Student: What is the target, and where does the binder sit?

Tutor: It is a VapC family PIN domain ribonuclease from Thermoprotei. The site is mostly helical and mixes hydrophobic side chains with charged ones.

Student: Here is the target sequence: MSKLLFDASSLIYALKLKKIDLLYGSYVQQLTIYEALNAIWKETYLTKTLNPEETNKIIDVIKDILEYVTILTISTKETRIFEKAIELGITVYDASYIVLAEENNLTLVTEDNKLKEKAEKIVKTKTIKDLVKTS

And the starting minibinder, 69 residues long: NEAEMDAEADRALAEVIASIERRHGRPPDKKARRFFRKILREVSEFEGPLLMILYLLLGLTPEEAERAQ

Backbone model:
Amino acid sequence: MSKLLFDASSLIYALKLKKIDLLYGSYVQQLTIYEALNAIWKETYLTKTLNPEETNKIIDVIKDILEYVTILTISTKETRIFEKAIELGITVYDASYIVLAEENNLTLVTEDNKLKEKAEKIVKTKTIKDLVKTS
Amino acid sequence: NEAEMDAEADRALAEVIASIERRHGRPPDKKARRFFRKILREVSEFEGPLLMILYLLLGLTPEEAERAQ
């Protein structure tokens, strides 16, 4: 069974689709948590499409599911990430997902087409739709 | 209503358990099943909010996201 690394887009979409089974025993990185929290913050305080009660519940769900995933760090991989970003002409944030997936033999799961296009040349890369079709 | 949401959560939980068993060779333990039921019930209450968060993460307008569905 392939092991999966989720970015923030695929983490949120897996939750929306109630695909907790895909998340269980899978991977994220610390950046993923920041990205999810920042998006929730923007929807609450900038766009105001969420109220604080909805925000707190969504944060609680994320906290609960994180108990069943491995949270990777980029410690010791900083130079490789920087070099990969230069090589591919992408941000270090996007490169961190590619390097972490490559080094840990993970399939990168993302809904971001820009990231998928760059990453699939290097690591197995799928969307949630791709994963649901094969199961 | 609460009864319908509970029934949906129970159906979704059964599917999650079966899928985990297929993918990992064993079902989740009793504590994990309680957490997953709670999560599934709560997600049903904010599917719209989760979709708005997804659109923001992807840099899509609501109209663009609707067409991409």
């Amino acid at each position: 069974m392939s092991k999966l690394l989720f970015d923030a887009s695929s983490l949120i979409y897996a939750l929306k689709l109630k695909k907790i089974d895909l998340l269980y025993g899978s991977y994220v990185q610390q950046l993923t948590i920041y990205e999810a929290l920042n998006a929730i913050w923007k929807e609450t305080y900038l766009t105001k499409t969420l109220n604080p009660e909805e925000t707190n519940k969504i944060i609680d769900v994320i906290k609960d599911i994180l108990e069943y995933v491995t949270i990777l760090t980029i410690s010791t991989k900083e130079t490789r990430i920087f070099e990969k970003a230069i090589e591919l002409g992408i941000t270090v944030y996007d490169a961190s997902y590619i390097v972490l997936a490559e080094e840990n033999n993970l399939t990168l799961v993302t809904e971001d087409n820009k990231l998928k296009e760059k990453a699939e040349k290097i690591v197995k890369t799928k969307t949630i739709k791709d994963l649901v079709k094969t199961s | 209503n609460e009864a319908e949401m509970d029934a949906e959560a129970d159906r979704a939980l059964a599917e999650v358990i079966a899928s985990i068993e297929r993918r990992h060779g064993r079902p989740p333990d009793k504590k994990a099943r309680r957490f997953f039921r709670k999560i599934l019930r709560e997600v049903s209450e904010f599917e719209g909010p989760l979709l708005m968060i997804l659109y923001l993460l992807l840099g899509l307008t609501p109209e663009e996201a609707e067409r991409a569905q």

Tutor: None of these binders has been made or assayed, so structures and outcomes alike are predictions. Each candidate is compared with the parent, the best design so far.

Student: Binder S44 hydrogen-bonds to target K18, and binder L58 rests against target E111 and D112. Is S44V+L58K expected to enhance or reduce affinity?

Tutor: It is expected to do neither, so the parent stays. V44 only grazes target K18, while K58 still meets E111. The hydrogen bond seems dispensable.

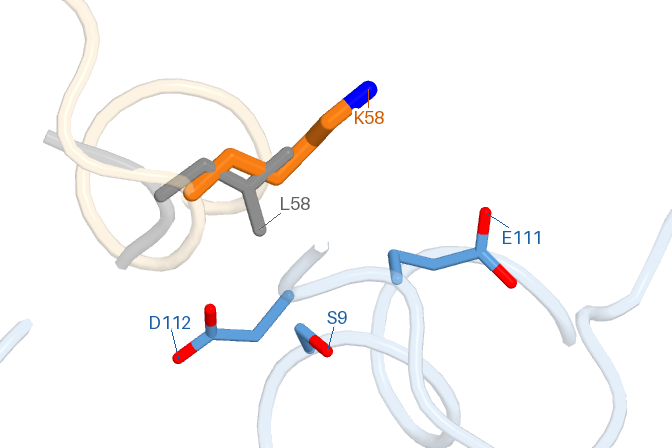
L58K beside target S9, E111 and D112, with the old side chain gray, the new one orange and target residues blue. Dashes in these pictures mark polar contacts in a single prediction; a bond that most other predictions lack is treated as absent in the text.

Student: Binder M52 just brushes target E43. With M52Q, is binding predicted to drop?

Tutor: No, it is predicted to stay level. Glutamine makes the same marginal contact, so probably little is at stake.

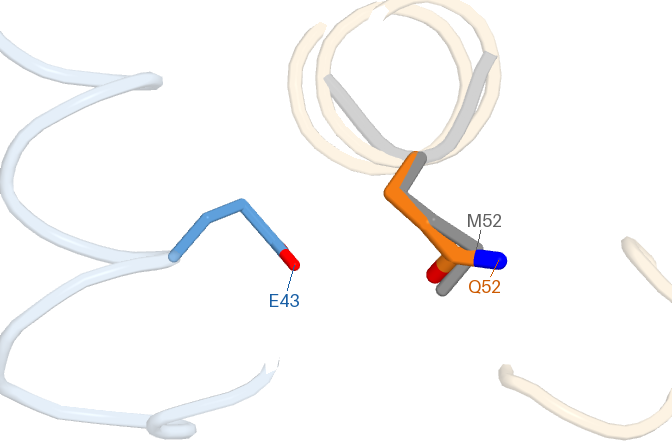
M52Q beside target E43.

Student: How does L58P fare, replacing that leucine next to target E111 and D112?

Tutor: Far worse, by prediction. P58 keeps only the D112 contact. Proline lacks a backbone amide hydrogen and may distort this end of the binder's second helix.

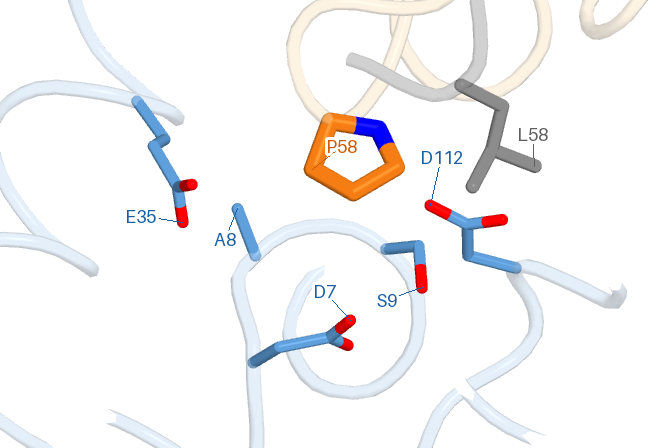
L58P near target D7, A8, S9, E35 and D112, with the old binder overlaid on the new pose.

Student: Binder F35 touches target Y68, and L54 touches target S9 and Y13. Does F35K+L54Y attach better?

Tutor: Yes, it is predicted to, and it becomes the parent. K35 keeps target Y68 and adds salt bridges to D64 and E67. Y54 keeps target S9 and Y13 and also reaches E111. Charge pairing and tyrosine's longer reach could each help, but neither substitution is isolated.

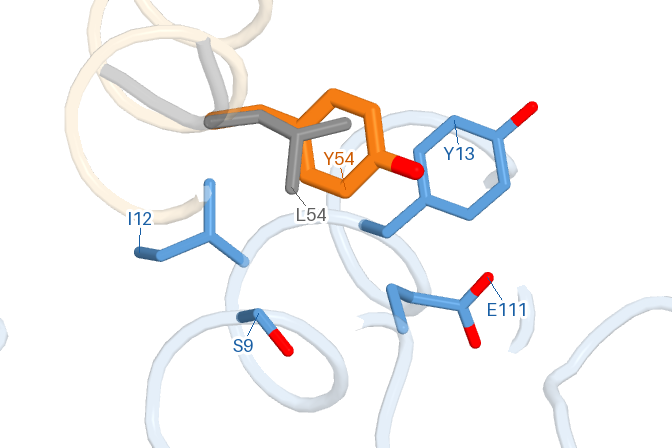
L54Y among target S9, I12, Y13 and E111.

Student: Binder H24 lies against target Y24 and hydrogen-bonds to its backbone, while L58 now touches target E111. Should H24S+L58N raise or lower affinity?

Tutor: Neither is expected. S24 has no lasting contact, and N58 hydrogen-bonds to target S9. The effects may be small, or may cancel.

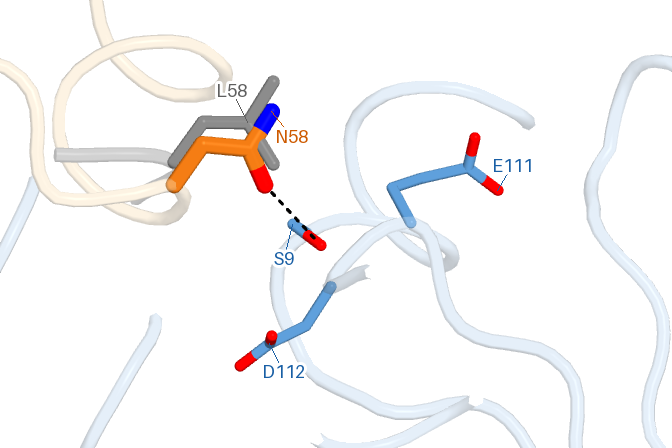
L58N near target S9, E111 and D112.

Student: Binder L50 leans on target K16. Assuming L50H, does predicted binding fall?

Tutor: Yes, sharply. H50 meets target L50, E54 and I58 instead, and binder E47 loses its salt bridge to target K16. A polar ring probably fits poorly where leucine lay along the lysine.

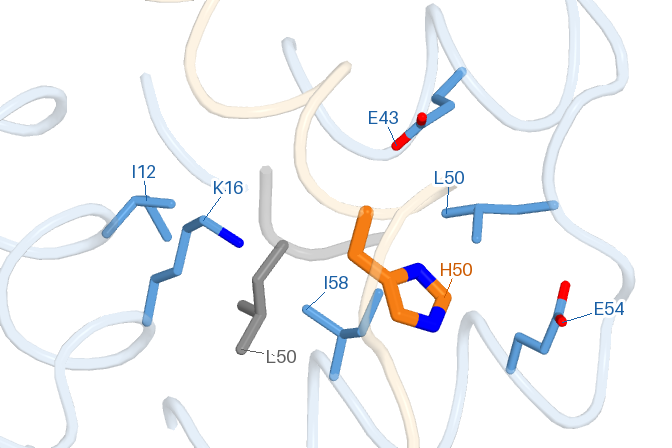
L50H among target I12, K16, E43, L50, E54 and I58.

Student: Binder S19 hydrogen-bonds to target D21, and binder I20 touches target D21 and Y24. How does S19Y+I20H compare with the parent?

Tutor: It fares worse in the model. H20 keeps those neighbours, and Y19 touches target D21, L22 and S135. The hydrogen bonds from binder positions 19 and 24 both vanish, so the new rings may unsettle the first helix.

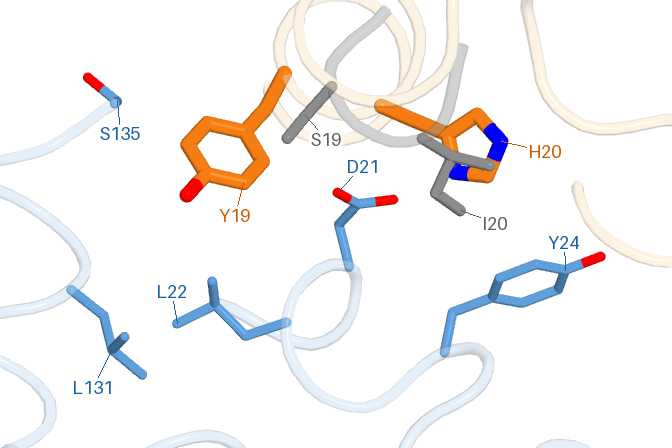
S19Y+I20H near target D21, L22, Y24, L131 and S135.

Student: Does H24W, replacing the histidine bonded to target Y24, improve attachment?

Tutor: No, predicted attachment is about as before. W24 lies against target Y24 and G25, perhaps making up for the lost bond with a broader surface.

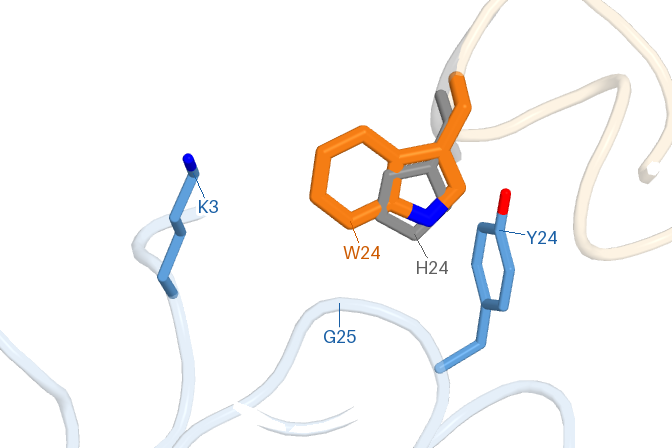
H24W beside target K3, Y24 and G25.

Student: Binder V43 nestles against target L15, K16 and K18, and L58 against target E111. Is V43D+L58K expected to enhance or reduce affinity?

Tutor: To reduce it. D43 forms a salt bridge with target K18 but leaves L15 and K16, and K58 scarcely reaches target E111. Since L58K is tolerated in an earlier candidate, losing valine's hydrophobic fit is the likelier cause.

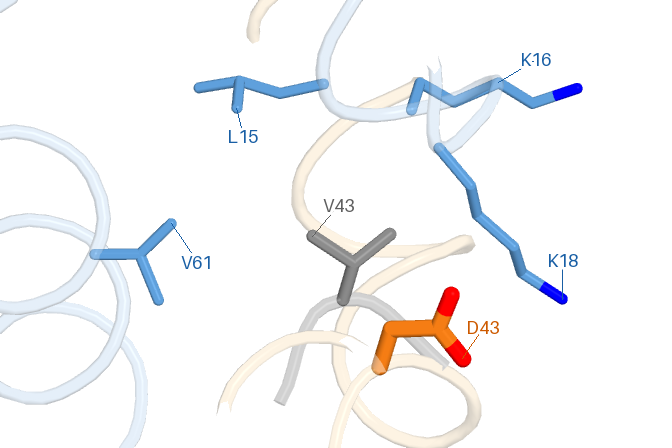
V43D among target L15, K16, K18 and V61.

Student: Binder L56 contacts target A39, K42 and E43. Would L56P lower predicted binding?

Tutor: No, it stays level, although P56 merely skims target E43. The contacts don't readily explain that tolerance.

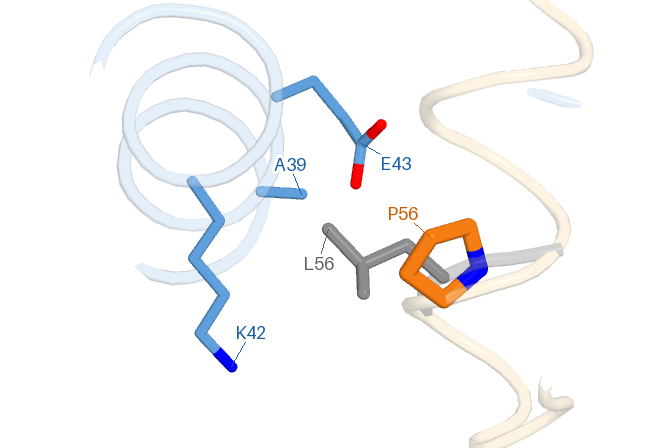
L56P near target A39, K42 and E43.

Student: Binder F36 sits against target I20, Y24 and Y68. How does F36M fare?

Tutor: About equally, as computed. M36 loses target Y68 but keeps I20 and Y24, suggesting that a hydrophobic side chain suffices without a ring.

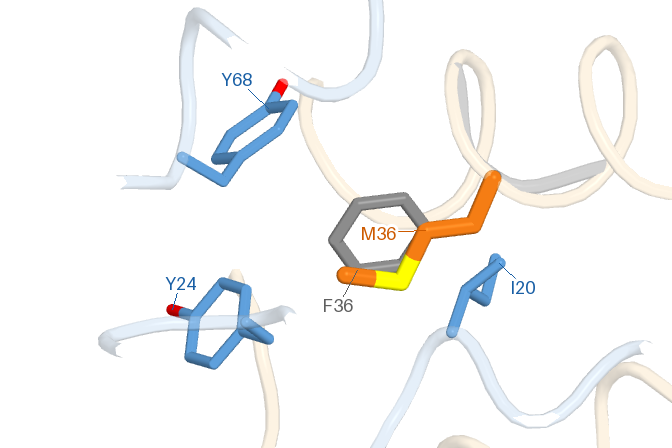
F36M among target I20, Y24 and Y68.

Student: Binder L57 touches target A8, S9, I12 and A39. After L57A, does the binder hold on better?

Tutor: Yes, it is predicted to, and this becomes the parent. A57 touches only target A8, while binder F46 gains target I58 and binder L51 gains target K16. A smaller side chain may relieve crowding and let the helix settle.

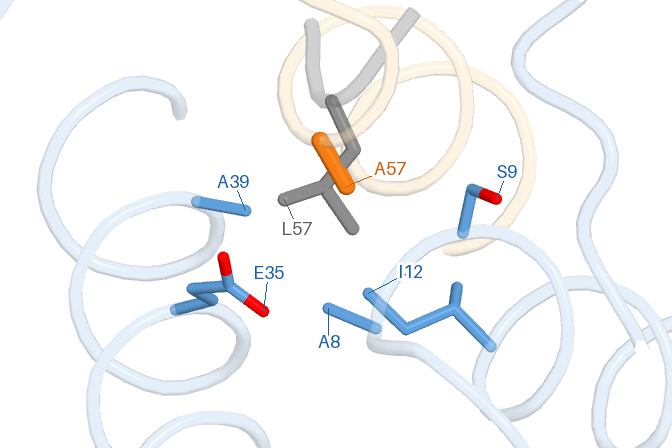
L57A near target A8, S9, I12, E35 and A39.

Student: In this parent, E45 forms a salt bridge with target K57, and L58 touches target S9, E111 and D112. Should E45D+L58F strengthen or weaken binding?

Tutor: It is expected to weaken it greatly. The shorter D45 loses its partner, and F58 moves onto target A8, S9, I12 and A39, the patch binder L57 used to cover. Renewed crowding, the lost bridge or both could be responsible.

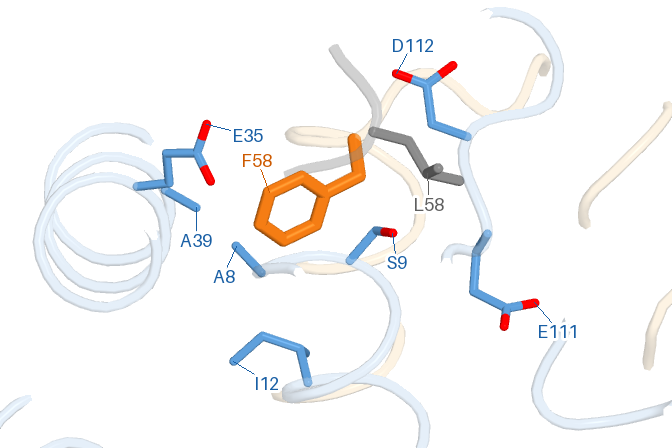
L58F among target A8, S9, I12, E35, A39, E111 and D112.

Student: Binder V43 contacts target L15, K16 and K18, and F46 contacts target E54, K57 and I58. With V43A+F46D, is binding predicted to drop?

Tutor: Yes, it is. A43 hardly reaches target L15 and K18, and D46 retains only target I58. Both remove hydrophobic surface, a plausible cost that can't be apportioned between them.

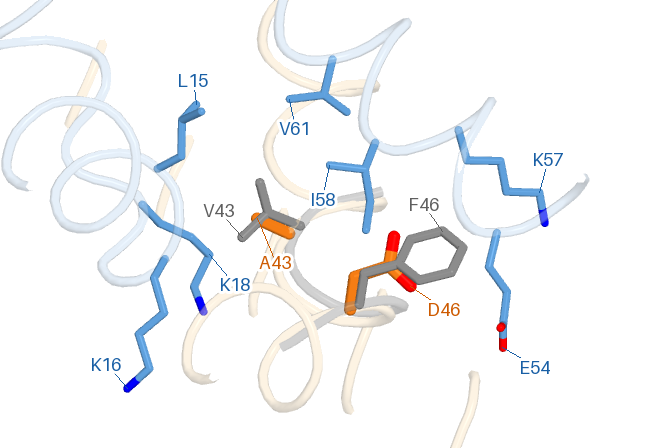
V43A+F46D near target L15, K16, K18, E54, K57, I58 and V61.

Student: Binder P28, in a loop, grazes target Y24, while I53 sits among target I12, A39, I40, E43 and I58. How does P28L+I53Y do?

Tutor: Far worse in the prediction, and the binder shifts position. L28 meets target Y24, but Y53 touches only target T49. Tyrosine is probably too large for isoleucine's pocket, though the loop substitution may contribute.

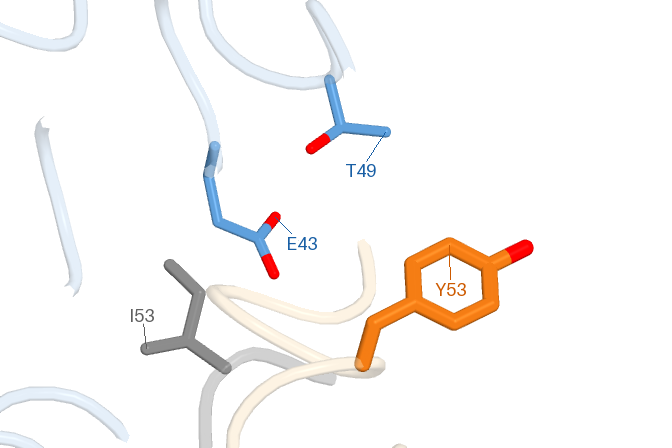
I53Y near target E43 and T49, with the old binder overlaid on the new pose.

Student: Does S19N, replacing the serine hydrogen-bonded to target D21, make the binder attach better?

Tutor: No, modelled binding is much as before. N19 touches target D21 without that bond, so its loss alone probably doesn't explain S19Y+I20H.

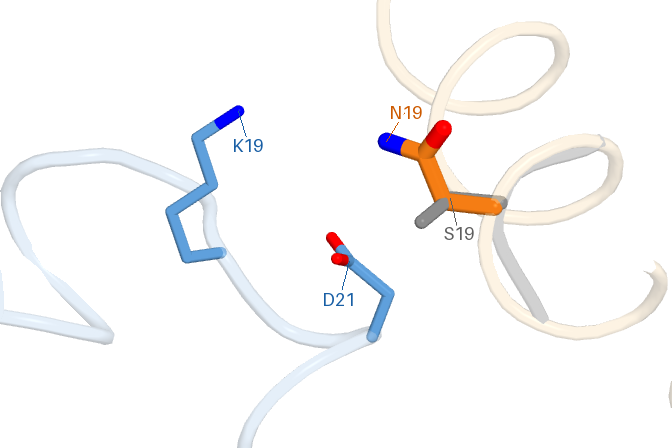
S19N beside target K19 and D21.

Student: Which design is best overall?

Tutor: The one carrying F35K+L54Y+L57A. It is predicted to bind far better than the start, and its interface is modelled with confidence.

Its sequence is: NEAEMDAEADRALAEVIASIERRHGRPPDKKARRKFRKILREVSEFEGPLLMIYYLALGLTPEEAERAQ

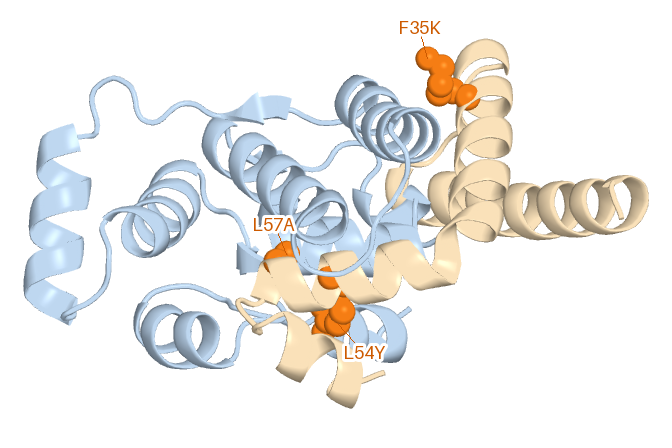
The final complex, with the target pale blue, the binder pale orange and side chains that differ from the start as orange spheres.

Student: So what does this target want from a binder?

Tutor: The binder's second helix carries most of the interface. There the predictions favor hydrophobic V43, F46, L50 and I53, though only L50 is varied alone, and a small residue at 57 facing target A8. They also favor, as a pair, K35 beside target D64 and E67, and Y54 reaching target Y13 and E111.

Binder positions 24, 36, 44, 52 and 56 tolerate the substitutions tried, while 19 accepts asparagine and 58 appears to accept lysine or asparagine. The predictions argue against proline at 58 and histidine at 50. With less certainty, because the substitutions come in pairs, they also disfavor aromatic bulk at 53 or 58, rings at 19 and 20, alanine at 43, and aspartate at 43, 45 or 46.